# Side-chain changes in a nanobody against acylphosphatase

The target is acylphosphatase from Clostridium beijerinckii: MIRYSAIVQGRVQGVGFRYFIQLTACKLSLTGWCKNLMNGNVEIEVQGLENNVLSFVSEIKKGNGFAKVSDIDLNILPVLDGEKKFSIKY

The starting nanobody, numbered sequentially along its chain, is: QVQLQESGGGLVQAGGSLRLSCAASAAISSFNLMGWYRQAPGKERAAAAAAGRNGVSGAADSVKGRFTISRDNAKNTVYLQMNSLKPEDTAVYYCAAIRFGSGYTRYWGQGTQVTVSS

Predicted starting complex, target first:
């Protein structure tokens, strides 16, 4: 189990990106959340098996065909107990 | 091909400090994440500390407050400052770097032994 925070930069708001993030996390059995930031970035916290978390980040960097990801800033976080879903926060 | 070379391991008494270095053969700014893993005898390799490109870093609970990671982009080097060392910190310490493209690639160093005597 590993937990990352990610700040995703680029043309990433208003393009269905958070829904894509949530679906990708669910496919990879990951928990956490994502939200739009006021500066136009998307913030993610994601937790699960390390290889699945790394695969998630690579899929997010590719985008959904509408989002253009220019950079991702990653950091490790403490793992949370009892997190069961990947949610979109507003 | 990226090469990572650790140095600075060795024998230290409990309560002591060590500073590990990891020299990269490529600009460390090209990696999305760099960090240190450790493998104690009979245990799986586990993440200890990591830093992103913008200097934000984190550490595993077992070493939180004792280990500090830093990056020197000019020297292509990542450091692990280990303070208040305990015998339980005895392990082989591996530098790792992660780059994302169409997938991801994780690069490993060869490891450096840290032994903490009581």
């Amino acid at each position: 189990m590993i937990r990352y925070s990610a700040i995703v930069q680029g043309r990433v708001q208003g393009v269905g990106f958070r829904y894509f993030i949530q679906l990708t996390a669910c496919k990879l059995s990951l928990t956490g959340w994502c939200k739009n930031l006021m500066n136009g970035n998307v913030e993610i916290e994601v937790q699960g098996l390390e290889n699945n978390v790394l695969s998630f980040v690579s899929e997010i960097k590719k985008g959904n065909g509408f989002a253009k990801v220019s950079d991702i800033d990653l950091n490790i976080l403490p793992v949370l107990d009892g997190e069961k879903k990947f949610s979109i926060k507003y | 091909q990226v090469q990572l070379q650790e140095s600075g391991g060795g024998l230290v008494q409990a309560g002591g400090s060590l500073r590990l270095s990891c020299a990269a053969s490529a600009a460390i700014s090209s990696f999305n994440l760099m960090g240190w893993y450790r493998q104690a005898p009979g245990k799986e390799r586990a993440a200890a500390a990591a830093a992103g490109r913008n200097g934000v870093s984190g550490a595993a609970d077992s070493v939180k407050g004792r280990f500090t990671i830093s990056r020197d982009n000019a020297k292509n080097t990542v450091y692990l400052q280990m303070n208040s060392l305990k015998p339980e910190d005895t392990a082989v310490y591996y530098c790792a770097a992660i780059r994302f493209g169409s997938g991801y690639t994780r690069y490993w160093g060869q490891g450096t032994q840290v032994t903490v005597s009581s």

All structures and binding effects described here are computed predictions, not measurements.

1. The first trial makes the change A59V in the binder's CDR2, where alanine grazes target I76. Predicted affinity is essentially unchanged, and the parent sequence stays. Valine also only grazes I76, so its extra methyl groups seem to find little to do.

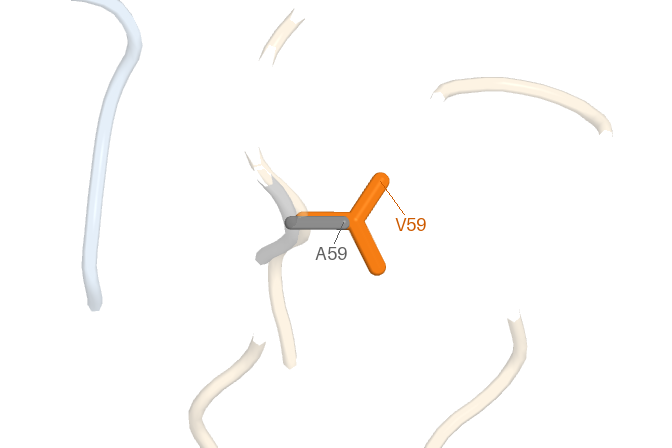
A59V, with no target residue near enough to draw; close-ups show the old side chain in gray, the new in orange and target residues in blue. These views use one predicted model apiece and draw its polar contacts as dashes; the discussion ignores those that don't recur across predictions.

2. G103L+Y104N+R106W alters CDR3. G103 brushes target S58, Y104 hydrogen-bonds to target N51 and packs against L54 and S55, and R106 forms a salt bridge with target E50. Predicted affinity is much lower, and no reliable binding pose emerges. Losing both an aromatic ring and a charge pair may be responsible, though the effects cannot be separated.

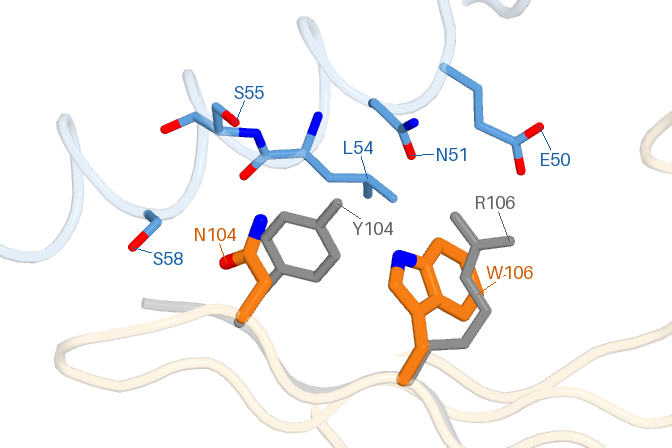
Y104N and R106W with target E50, N51, L54, S55 and S58.

3. Next comes F100I+G103N+R106G. Besides G103 and the salt-bridging R106, this involves binder F100, which lies against target helix residues L54, V57, S58 and K61 and strand residue L74. The variant has much lower predicted affinity and cannot be placed with confidence. Isoleucine may cover this patch less fully than a ring, and glycine offers E50 no charge.

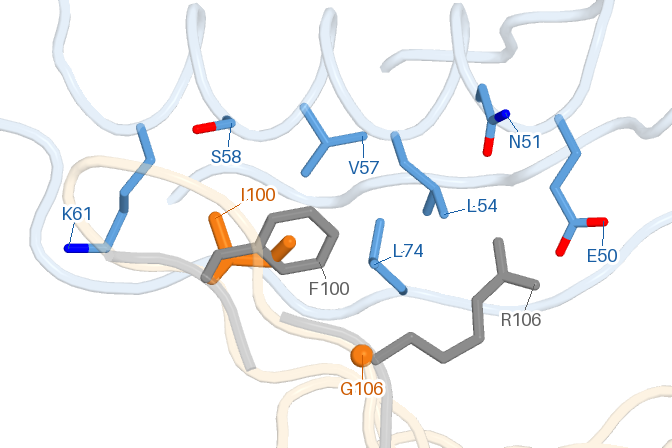
F100I and R106G with target E50, L54, V57, K61 and L74.

4. F100S+S102L replaces the same ring together with a CDR3 serine that skims target K62. Again predicted affinity is far lower, with no dependable pose. A small polar serine at 100 would probably leave the target's nonpolar side chains uncovered, although S102L may contribute.

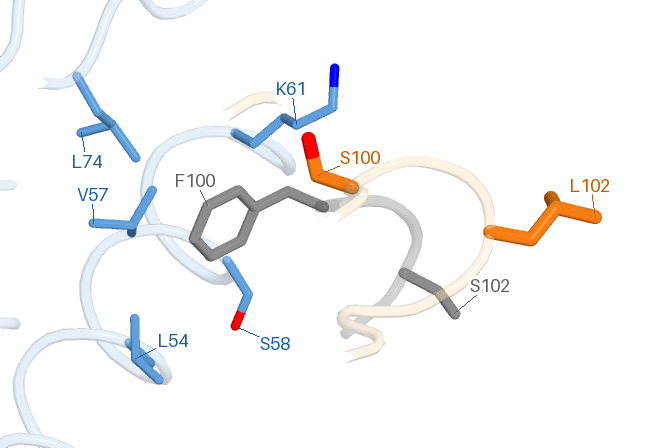
F100S and S102L, laid onto the parent's pose, with target L54, V57, S58, K61 and L74.

5. Y104E+R106K changes the binder residues that meet target N51, L54 and S55, and target E50, respectively. The result is a much lower predicted affinity and an uncertain pose. Lysine keeps the positive charge, but glutamate puts a negative one where a ring covered a leucine, making it the likelier cause.

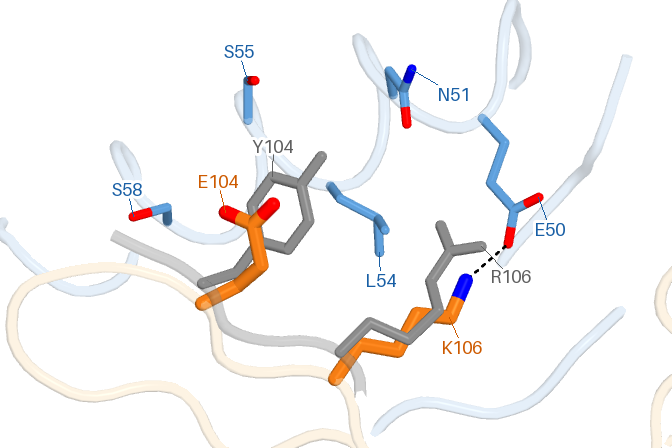
Y104E and R106K with target E50, N51, L54 and S55.

6. N54D+V56H+S102Y spans two loops. In CDR2, N54 hydrogen-bonds to target D73 and V56 rests on target N75; in CDR3, S102 skims target K62. Predicted affinity is lower, and the complex is not modelled reliably. Aspartate cannot donate the amide's hydrogen bond and may repel D73, but the two bulkier replacements could also matter.

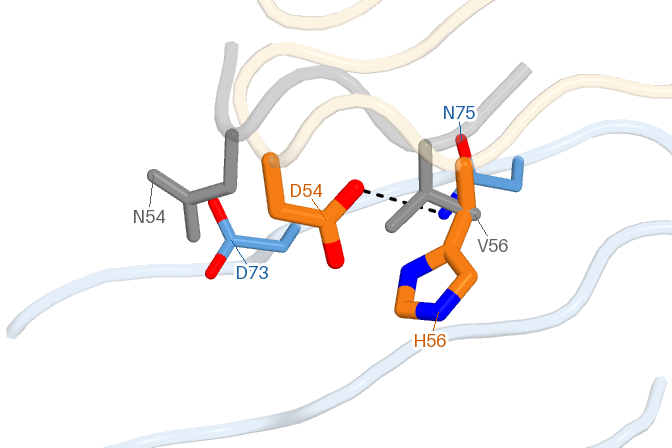
N54D and V56H with target D73 and N75.

7. Y104D alone removes the tyrosine that contacts target N51, L54 and S55. This leaves predicted affinity much lower, without a convincing pose. The single change shows that position 104 matters in itself, presumably because a short, charged side chain cannot cover the helix surface as a ring does.

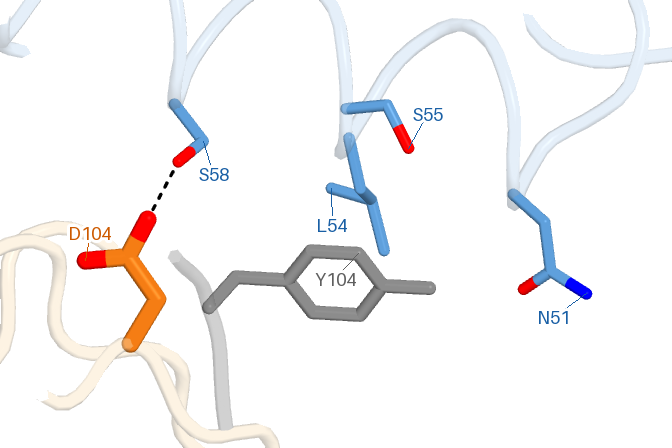
Y104D with target N51, L54, S55 and S58.

8. N32R+G58W+F100L reaches all three CDRs. N32 lightly touches target D71, I72 and L74, G58 grazes target I76, and F100 occupies its patch between helix and strand. Predicted affinity comes out lower, and the pose is unresolved. Leucine may be an incomplete substitute for phenylalanine, or the large newcomers may crowd the interface.

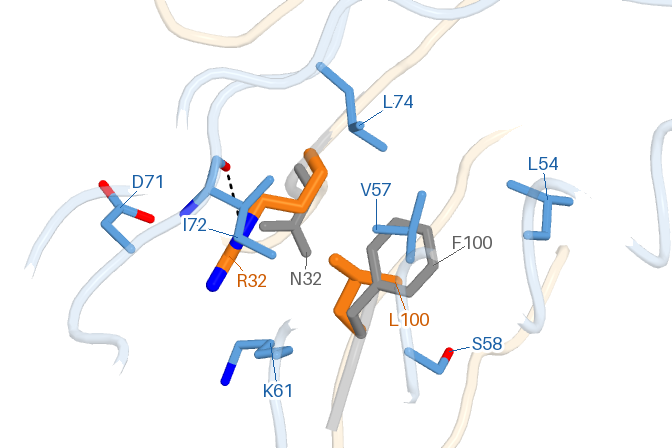
F100L and N32R with target L54, V57, K61, D71, I72 and L74.

9. S57M+A59Y enlarges two CDR2 residues that brush target N75 and I76, respectively. Predicted affinity is higher, and the variant becomes the parent sequence. M57 still only brushes N75, while Y59 makes light contact with target P78 as well as I76. Tyrosine may reach nonpolar surface that valine could not, but such faint contacts do not explain the gain well or assign it to either change.

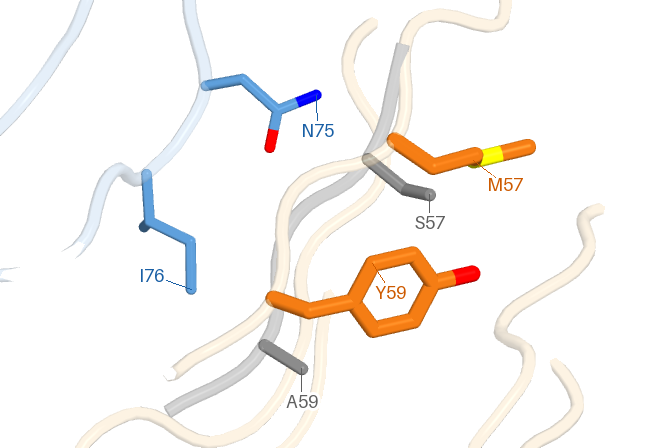
A59Y and S57M with target N75 and I76.

10. N32H changes the CDR1 asparagine, which now sits at the fringe of target I72 and L74. With histidine, predicted affinity is higher, and the change is carried forward. H32 keeps those light contacts and also reaches target K61. Its flat ring may fill the space between helix and strand a little better.

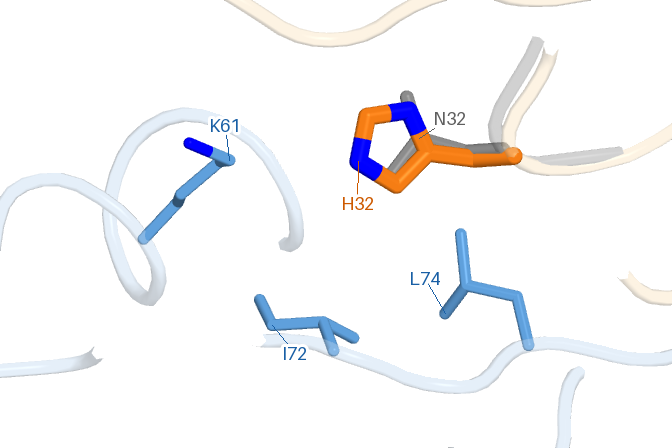
N32H with target K61, I72 and L74.

11. In G55I+V56P+T105S, neither G55 in CDR2 nor T105 in CDR3 has a steady target contact, while the V56 backbone hydrogen-bonds to target N75. The combination has higher predicted affinity and becomes the parent sequence. I55 packs against target D73, L74 and N75. Backbone hydrogen bonds to N75 now come from binder I55 and A50 instead of positions 56 and 58. P56 only grazes N75, and S105 makes no steady contact. Isoleucine plausibly adds packing while proline stiffens the loop, but no single change can be credited.

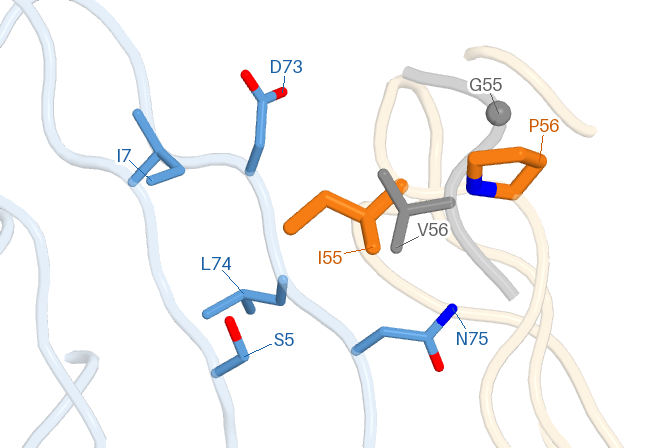
G55I and V56P, with the old binder laid onto the new pose, beside target S5, I7, D73, L74 and N75.

12. A51L enlarges a CDR2 alanine in marginal contact with target N75. Predicted affinity is much lower. Leucine gains no contact, and the backbone bonds to N75 from binder A50 and I55 disappear as the one from G58 returns. The added bulk seems to push the loop toward its earlier arrangement.

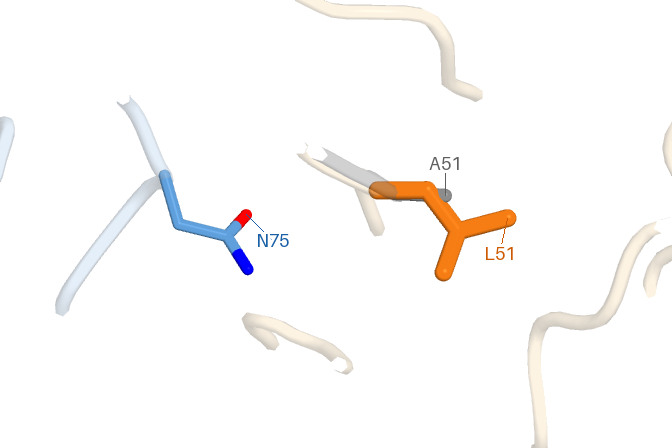
A51L with target N75.

13. I55R replaces the isoleucine lying along target D73, L74 and N75. The outcome is lower predicted affinity. Arginine hydrogen-bonds to target S5 and the D73 backbone and packs against I7 and D73. However, it leaves L74 and N75, binder L33 loses its packing on N75, and backbone bonding to N75 moves from positions 50 and 55 to 56 and 58. The new polar contacts apparently do not repay the disturbed fit.

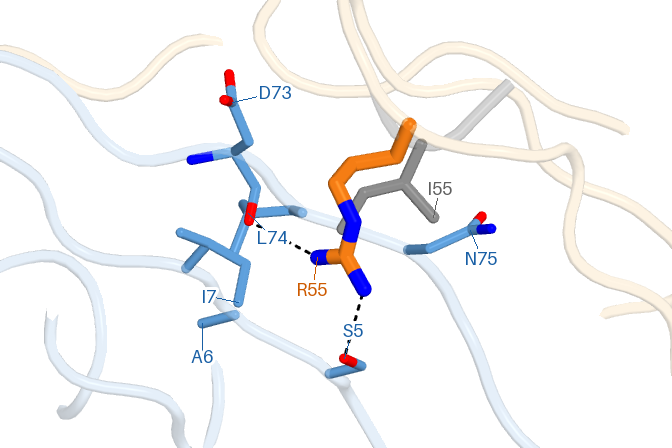
I55R with target S5, I7, D73, L74 and N75.

14. Y104N revisits the CDR3 tyrosine, whose firm contact in this parent is with target L54. Predicted affinity is far lower, and no trustworthy pose remains. Asparagine is neutral yet fares like aspartate, suggesting that losing the large ring is costly even without an added charge.

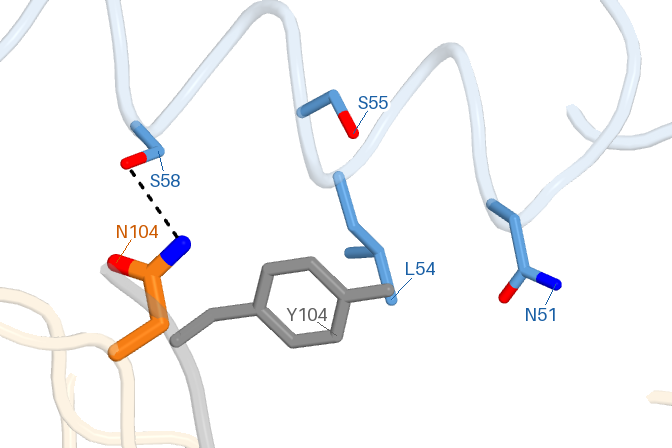
Y104N with target N51, L54, S55 and S58.

15. A51Q+N54G+F100T changes the binder's alanine beside target N75, its hydrogen-bond partner for target D73, and its ring between helix and strand. Much lower predicted affinity follows, with the pose in doubt. Crowding at 51, a missing hydrogen bond and reduced nonpolar packing could each contribute.

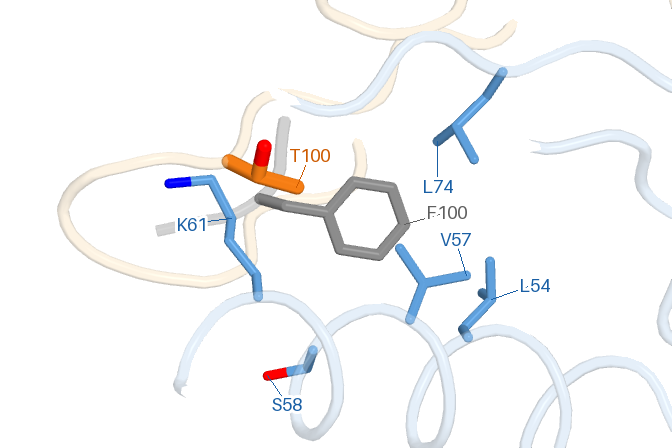
F100T, laid onto the parent's pose, with target L54, V57, S58, K61 and L74.

16. P56V+Y104F restores valine where proline grazes target N75 and removes the hydroxyl from the ring on target L54. Predicted affinity is much lower. F104 packs against L54 and S55, and binder residues 56, 57 and 58 form backbone bonds to N75. Meanwhile, binder A50 loses its bond to N75, and I55 no longer packs on target D73 and L74. This suggests that proline holds I55 in place, though the missing hydroxyl may also count.

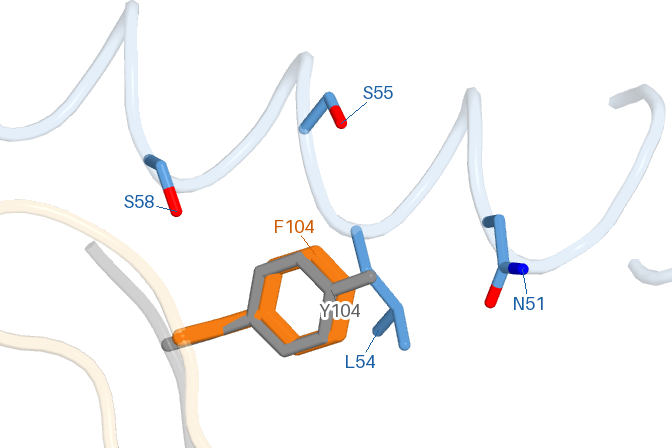
Y104F with target N51, L54, S55 and S58.

17. G58T adds a side chain where the CDR2 glycine brushes target N75 and I76. Here predicted affinity is much lower. Threonine packs against I76 and hydrogen-bonds to its backbone, but binder A50 and I55 lose their bonds to N75, and framework Y37 loses its packing on target E50. The local gain seems to come at the price of shifting the wider interface.

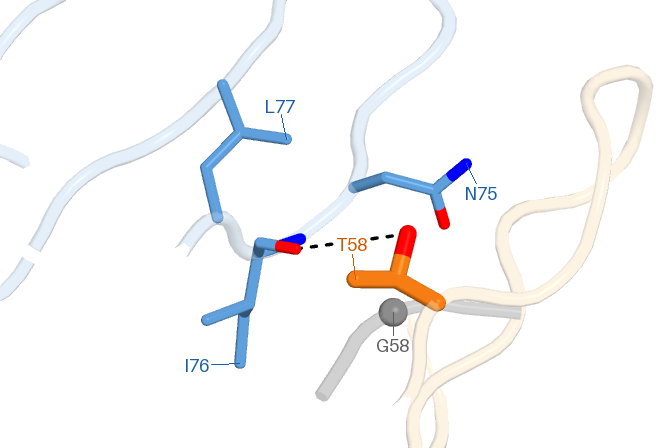
G58T with target N75, I76 and L77.

The best design is that of trial 11, carrying N32H+G55I+V56P+S57M+A59Y+T105S. It has a confidently modelled interface and much higher predicted affinity than the start.

Its sequence is: QVQLQESGGGLVQAGGSLRLSCAASAAISSFHLMGWYRQAPGKERAAAAAAGRNIPMGYADSVKGRFTISRDNAKNTVYLQMNSLKPEDTAVYYCAAIRFGSGYSRYWGQGTQVTVSS

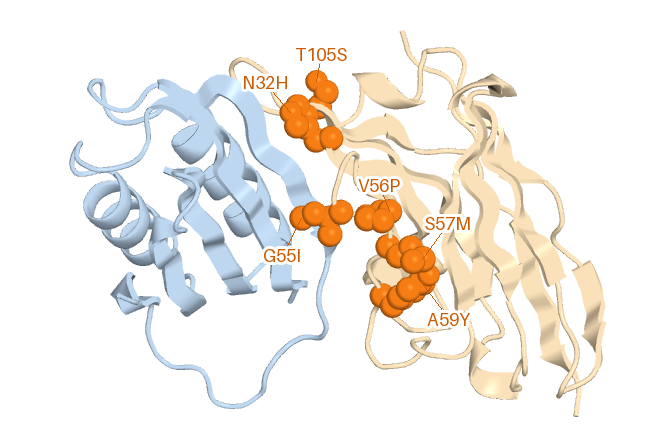
The final complex, with the target pale blue, the binder pale orange and the side chains that differ from the start as orange spheres.

Along the target's helix, the predictions favor large aromatic side chains. Binder F100 covers target L54, V57, S58 and K61 and reaches L74, while Y104 and I98 pack on L54. The evidence is most direct at 104, where aspartate and asparagine each sharply lower predicted affinity. F100 is only ever replaced alongside other residues, but none of those variants keeps a reliable pose. The target's acidic residues pair with donors and positive charges: E50 with binder Y37 and R106, D71 with R53, and D73 with N54. These pairings appear worth keeping, although none is tested alone.

Along the target strand from D73 to I76, the predictions favor nonpolar packing and a particular CDR2 shape. Isoleucine at binder position 55, with proline beside it, accompanies backbone bonds from A50 and I55 to target N75, while binder L33 covers target Y4, L74 and N75. At the rim, histidine suits position 32, and M57 and Y59 help as a pair. The predictions argue against small polar residues in place of the CDR3 rings, arginine at 55, and added bulk at 51 or 58, even when a replacement makes new hydrogen bonds of its own.